Side-chain swaps in a minibinder against an ADF-H domain-containing protein

Target, an ADF-H domain-containing protein from sordariomyceta: MLGCHHPSAMNGLDAPEIAAAYEAVRSDKDTTNWLLVSHAAGSGQKLTLSRTGSGGVAELSSALDDAQVQYGYARVEYANDKESRRVKFVLVVWIGEGTGVMRKARVSVESGDVKRALAHHSIAVTASDRADLDEGDLVARLRKVGGADYNGGRG

Starting minibinder, 83 residues: MFEEMHSLLEAALHIESLQNKRNFIIIFMMGLVENKAKGLLSKSERRVLKRKFRQFILDYKKELGGRIDEEIDEVLRELEAFQ

Predicted starting complex, target first:
Amino acid sequence: MLGCHHPSAMNGLDAPEIAAAYEAVRSDKDTTNWLLVSHAAGSGQKLTLSRTGSGGVAELSSALDDAQVQYGYARVEYANDKESRRVKFVLVVWIGEGTGVMRKARVSVESGDVKRALAHHSIAVTASDRADLDEGDLVARLRKVGGADYNGGRG
Amino acid sequence: MFEEMHSLLEAALHIESLQNKRNFIIIFMMGLVENKAKGLLSKSERRVLKRKFRQFILDYKKELGGRIDEEIDEVLRELEAFQ
């Protein structure tokens, strides 16, 4: 069974390393808790796995580049109550302020493919400022969602 | 540059949400103006992009079901004057 369901081969999202990183982030047995997908050097359209890590959303946030559009996927764990914890997943659509207009226009098309490749997430956050990725704020949003898919999957 | 923009318009046909289509229209228009100003598009290339982009905007407006989107109407007026 391939690790990615319906990724576009034209933009590189079907790459085995992206599927492997996605499964690592989702696994309770792997310390990897975020991945970053970026555009390949010398290609305006191809997406590749650029980094993974185990330092959570704060580490992901520090890895973002103000000159790029990038897509992050992170495991977020928080206390549900005194006796239980929840694990939820956040998709980050990062639009660096230094990104050219054509790259920004591509987000509207490209982000749909990314959301399908990294399908299991509770919220998707579009950000141009690292402050939008504050973990406390993300946890507050995750508590409100209750498992609903706010991107809807509807066109 | 033409191939990139043309390919992007074709891919945009698969955008599912009205909000994303709207965002695309606004930004693509900016790109069209910018790339003309930089001399990256021939006159014939601009005609092809204008025709296809106009149709995309008209299809978006049809999906609004009679609702008015003044900002997109402004984009359409700008596009009609675009050469």

The site centers on a helical stretch of the target running from Val101 to Val109. From the binder's first helix, Met5 rests on target Met102, Leu8 on Ala105, Arg106 and Val109, and Ala11 on Val109. Binder Ile15, in the following loop, and Phe24, in the second helix, both meet target Ser108 and Val109. Farther along that helix, Ile27 lies against target Val101, Lys104 and Ala105, Phe28 against Met102, and Met30 against Val101.

All structures and outcomes here come from computation, and no affinity has been measured. Each variant is built on and compared with the parent, meaning the best design up to that point. Swaps always refer to binder residues.

(1) A11E replaces a first-helix alanine that rests on target Val109. The variant looks like a much better binder than the parent in the prediction. Glu11 keeps the Val109 contact and adds a salt bridge to target Arg106. Glutamate probably suits this spot because its methylene groups can lie against the valine while its carboxylate reaches the arginine. Nearby, binder Met1 takes up a contact with target Met102 as Phe28 gives one up. The variant becomes the parent.

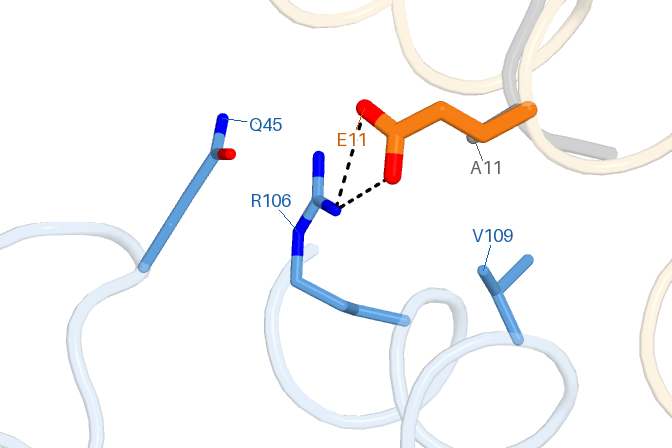
A11E beside target Gln45, Arg106 and Val109, with the old side chain in gray, the new one in orange and target residues in blue, as in all close-ups. Here and below, any dashes link polar atoms that lie close in one sampled model; the text follows the consensus of the predictions, so the two can differ.

(2) A12I/N20H alters first-helix Ala12, which grazes target Val109, and second-helix Asn20, which shares a backbone hydrogen bond with target Ser108. The pair is predicted to impair binding, and the parent stays. His20 retains the hydrogen bond, while Ile12 only brushes Ser108 and Val109. Binder Leu8 loses its packing on target Ala105, and Ile15 its packing on Ser108. The added bulk may disturb the seating of neighboring residues, although either swap could be responsible.

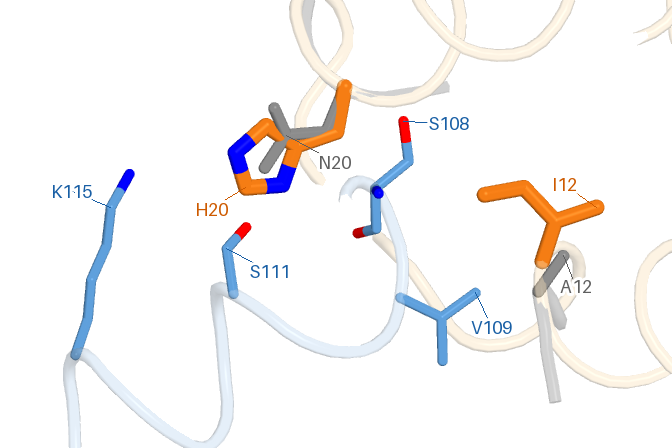
N20H and A12I with target Ser108, Val109, Ser111 and Lys115.

(3) E11S/N20H changes the glutamate that contacts target Arg106 and Val109, together with the asparagine bonded to Ser108. Introducing these swaps is expected to lower binding sharply, and neither is kept. The model finds no reliable placement for the binder. Serine is short and uncharged, so loss of the salt bridge is a likely contributor, but His20 was also present in the previous setback and may share the blame.

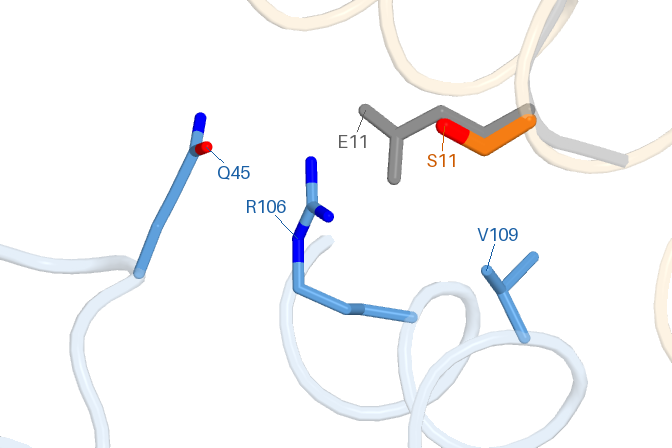
E11S with target Gln45, Arg106 and Val109.

(4) E11D/I27Q shortens the acid paired with target Arg106 and replaces second-helix Ile27, which in the parent lies on Lys104 and Ala105. The result is a large downgrade to predicted binding and is discarded. Asp11 still forms the salt bridge and meets Val109, and Gln27 has the same partners as isoleucine, so the contacts do not explain the drop. Aspartate's poorer fit to a helix, or a polar amide against a nonpolar patch, could be the cause.

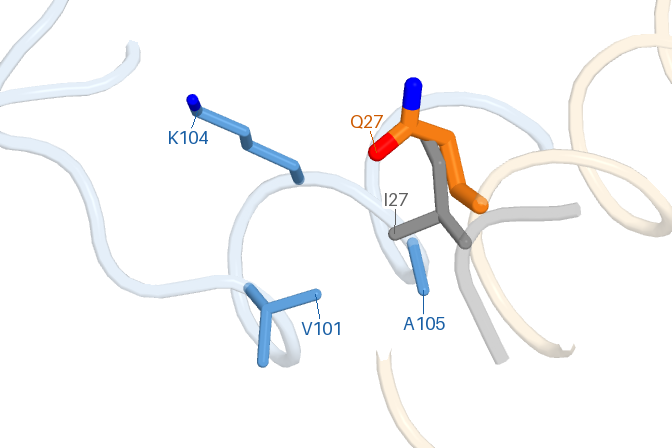
I27Q with target Val101, Lys104 and Ala105.

(5) H14Y/E16A/N23A/M30F involves first-helix His14 and loop Glu16, neither in steady contact with the target, and second-helix Asn23 and Met30, which lightly touch target Ser108 and Val101, respectively. These swaps leave the design a much weaker binder in the prediction, and the parent is retained. No dependable complex emerges. The parent's faint contacts at these positions offer little explanation, and the loss cannot be assigned to any single swap.

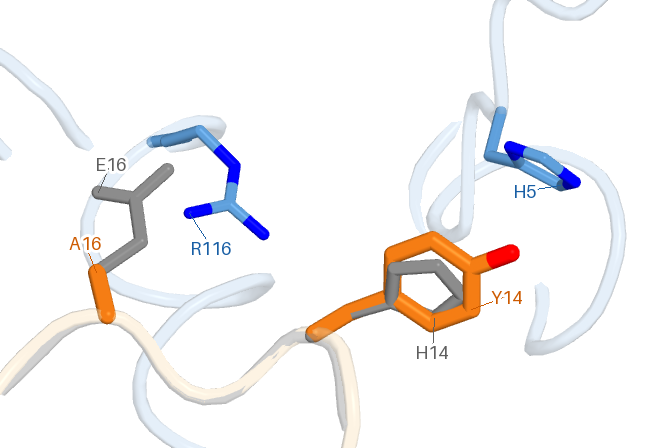
H14Y and E16A near target His5 and Arg116, with the variant laid onto the earlier design's pose.

(6) E11R/G31E reverses the charge facing target Arg106 and Val109 and replaces second-helix Gly31, which just reaches Val101 and Met102. Computed binding is severely impaired, and the variant is set aside. Its position on the target is uncertain. Arg11 would bring a positive charge toward Arg106, and Glu31 would place an acid beside nonpolar side chains. Either mismatch might suffice.

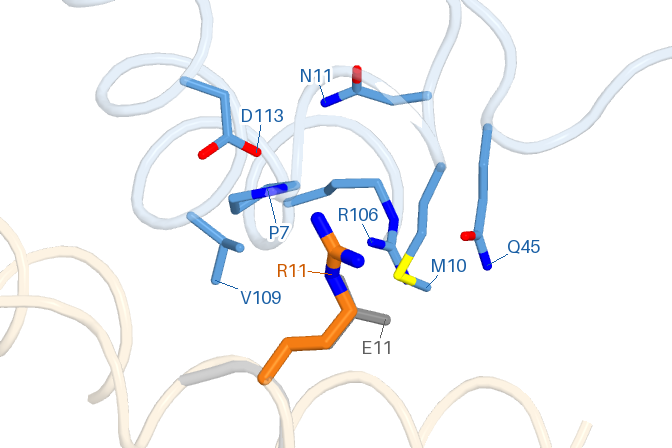
E11R laid onto the earlier design's pose, with target Pro7, Met10, Asn11, Gln45, Arg106, Val109 and Asp113.

(7) N20D/G31A changes the asparagine bonded to target Ser108 and the glycine that skims Val101 and Met102. The modelled variant looks like a better binder than the parent. Asp20 preserves the backbone hydrogen bond and gains a salt bridge to target Lys115, while Ala31 settles against Val101. Binder Glu4 also comes to rest on target Met102, and Glu34 on Val101. Aspartate adds a complementary charge with little change of shape, and alanine adds a methyl group while favoring the helix. Both plausibly help, though their shares are unknown, and both pass into the new parent.

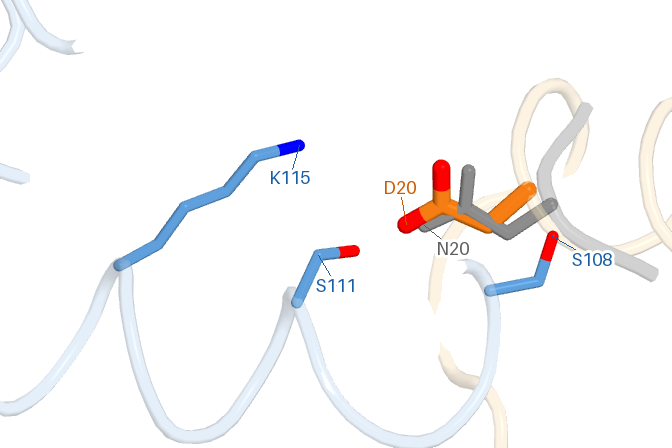
N20D with target Ser108, Ser111 and Lys115.

(8) E11Y puts an aromatic ring in place of the glutamate that pairs with target Arg106 and lies on Val109. The swap is predicted to impair binding greatly, so Glu11 stays. Tyr11 packs against Arg106 and Val109 and forms hydrogen bonds with target Asn11 and Asp113. However, the salt bridge is gone, as is the backbone hydrogen bond between binder Asp20 and target Ser108. The new contacts apparently cannot make up for those lost, and with this swap tested alone, the preference for glutamate over tyrosine is clear.

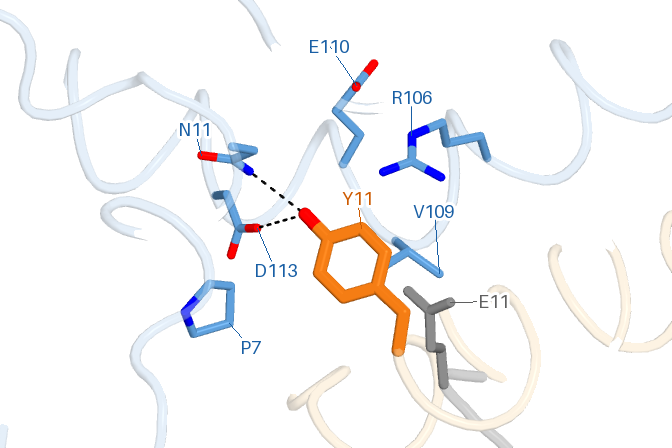
E11Y with target Pro7, Asn11, Arg106, Val109, Glu110 and Asp113.

(9) E3K reverses the charge of a first-helix residue with no lasting target contact. Introducing it is expected to leave binding about where it was, and the parent is unchanged. Lys3 also stays clear of the target, which probably explains the tolerance. The salt bridge from binder Asp20 to target Lys115 is absent in this model, suggesting that it is not essential.

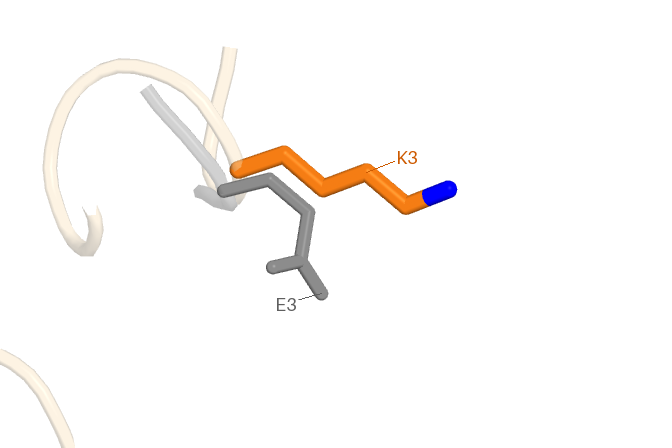
E3K, with no target residue close enough to be drawn.

(10) A12G/A31R removes the methyl group that grazes target Val109 and enlarges the residue resting on Val101. The pair amounts to a major downgrade in predicted binding and is dropped. The binder cannot be placed with confidence. Glycine may loosen the first helix, while arginine may be too large for the space beside Val101 and would add positive charge near a basic stretch of the target.

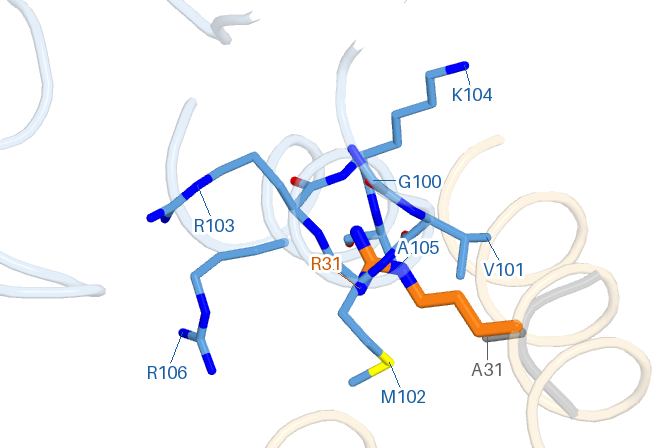
A31R laid onto the earlier design's pose, with target Gly100, Val101, Met102, Arg103, Lys104, Ala105 and Arg106.

(11) E70P places proline in the fourth helix, where Glu70 has no steady contact with the target. It leaves the design a roughly equal binder by prediction and is not carried forward. Pro70 likewise has no target partner. Proline often disrupts helices, but any local effect here seems too remote to alter the interface.

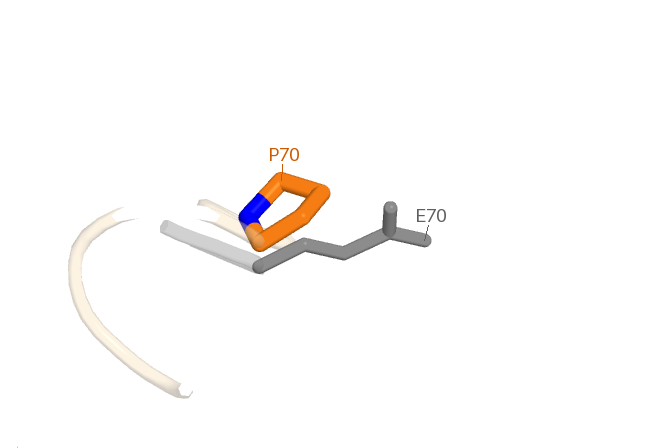
E70P, with no target residue near enough to be drawn.

(12) E4Q/A31G neutralizes the first-helix glutamate lying on target Met102 and removes the methyl group against Val101. Predicted binding is strongly impaired, and the parent stands. No trustworthy pose is obtained. Reverting to glycine would sacrifice packing and helix stability, but earlier parents carried Gly31 and still had a defined interface. The loss of charge at position 4, or the combination, may therefore matter too.

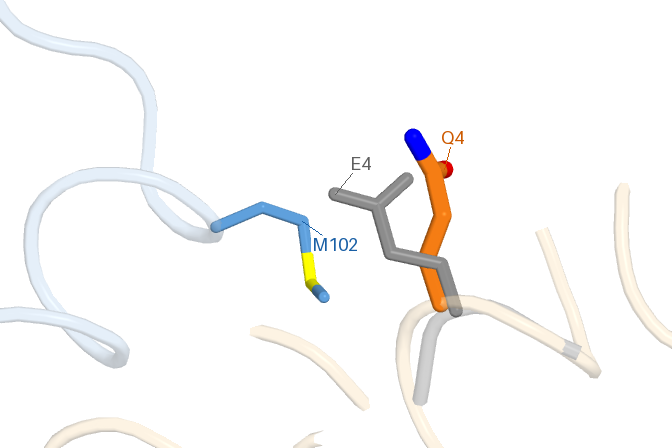
E4Q laid onto the earlier design's pose, next to target Met102.

(13) E16Q/A31N alters loop Glu16, which in this parent brushes target Arg116, and Ala31, which sits on Val101. In the calculation, the variant looks like a far worse binder than the parent, and it is not kept. Its binding mode is unresolved. Asparagine is larger, more polar and less suited to a helix than alanine, making it a plausible misfit against valine. Gln16 may also forfeit a weak attraction to Arg116.

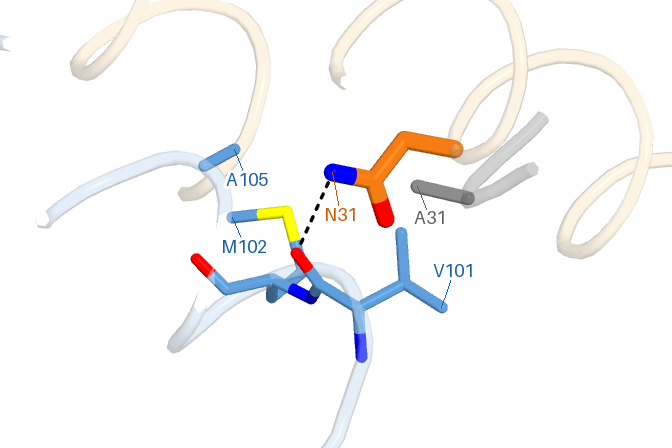
A31N with target Val101, Met102 and Ala105.

(14) N35R lengthens a second-helix residue that makes only glancing contact with target Met102. This swap is predicted to impair binding substantially, and Asn35 remains. Arg35 gets no firmer hold on Met102. Meanwhile, binder Met1 loses its contact with target Met102, Glu34 its contact with Val101, and Asp20 its salt bridge with Lys115. A long, positive side chain at this edge may shift the binder on the basic target helix, though the contacts do not establish how.

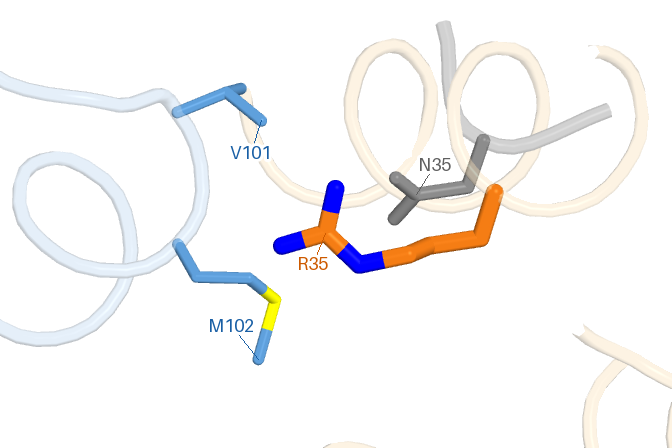
N35R with target Val101 and Met102.

(15) A12L/A31I enlarges the alanine that grazes target Val109 and the one that rests on Val101. Introducing both is expected to lower binding steeply, so the alanines are retained. The model gives no convincing arrangement of the complex. Because both replacements are nonpolar, crowding is a likelier cause than polarity. This would agree with the other variants bearing larger residues at positions 12 and 31, although none tests either position alone.

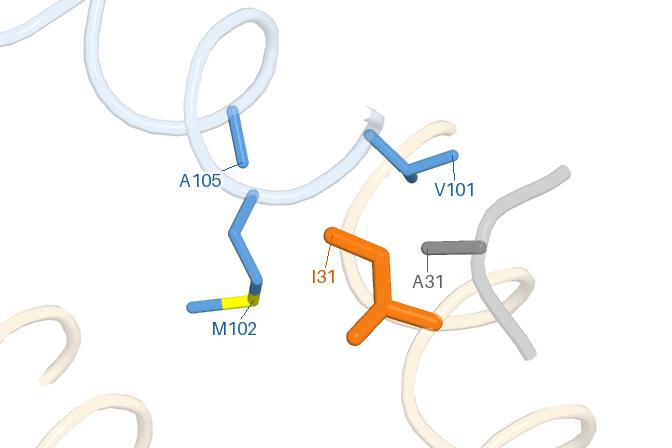
A31I with target Val101, Met102 and Ala105.

(16) H14F/I27F/R47K/E80D changes Ile27, which lies on target Lys104 and Ala105, along with His14, Arg47 and Glu80 in the first, third and fourth helices, none of which steadily contacts the target. The set is an upgrade to predicted binding and is adopted. Phe27 keeps both partners and extends to Ile95 on a target strand, while binder Phe24 gives up its packing on Ser108. Phe14, Lys47 and Asp80 make no lasting target contact. The broader nonpolar surface at position 27 is the most direct explanation, but no variant separates it from the other swaps.

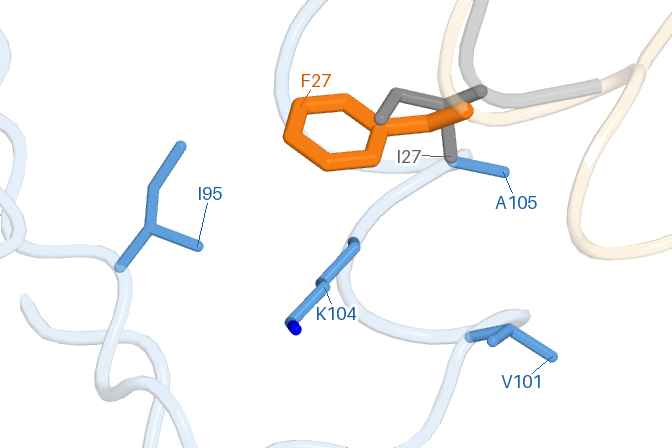
I27F with target Ile95, Val101, Lys104 and Ala105.

The best design overall is variant 16, which differs from the start by A11E/H14F/N20D/I27F/G31A/R47K/E80D. Its interface is modelled with confidence, and it is predicted to bind far better than the starting design.

Final minibinder: MFEEMHSLLEEALFIESLQDKRNFIIFFMMALVENKAKGLLSKSERKVLKRKFRQFILDYKKELGGRIDEEIDEVLRELDAFQ

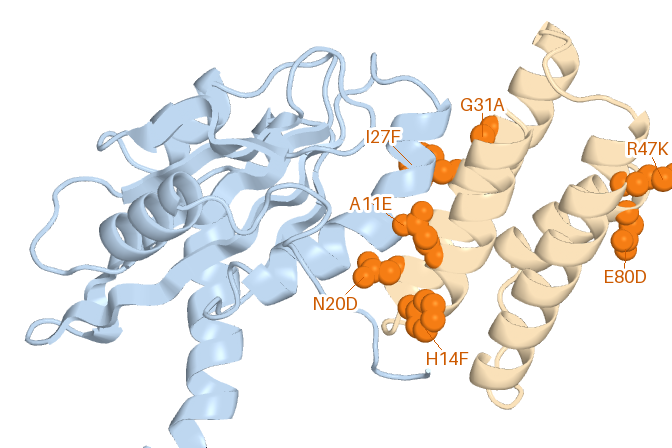
The whole final complex, with the target in pale blue, the binder in pale orange and side chains that differ from the start as orange spheres.

Against this target, the predictions favor nonpolar packing along the helical site, with acids placed to meet its basic residues. The best-supported choice is glutamate at binder position 11, spanning target Arg106 and Val109. Around it, binder Leu8 covers Ala105 and Arg106, Ile15 covers Ser108 and Val109, and Met1, Glu4 and Met5 gather on Met102. In the second helix, the favored combination has aspartate at position 20 near target Lys115, a large nonpolar ring at 27 reaching Ile95, Lys104 and Ala105, and alanine at 31 against Val101, although each arrived with other swaps. Binder Asp20 and Phe24 also make backbone hydrogen bonds with target Ser108, and Glu34 rests on Val101.

The predictions argue against tyrosine at position 11 and arginine at 35. On the weaker evidence of combined swaps, they also disfavor other replacements for Glu11, histidine at 20, glutamine at 4 or 27, and departures from alanine at 12 or 31. Positions 3 and 70, away from the interface, tolerate the swaps tested but offer no predicted gain.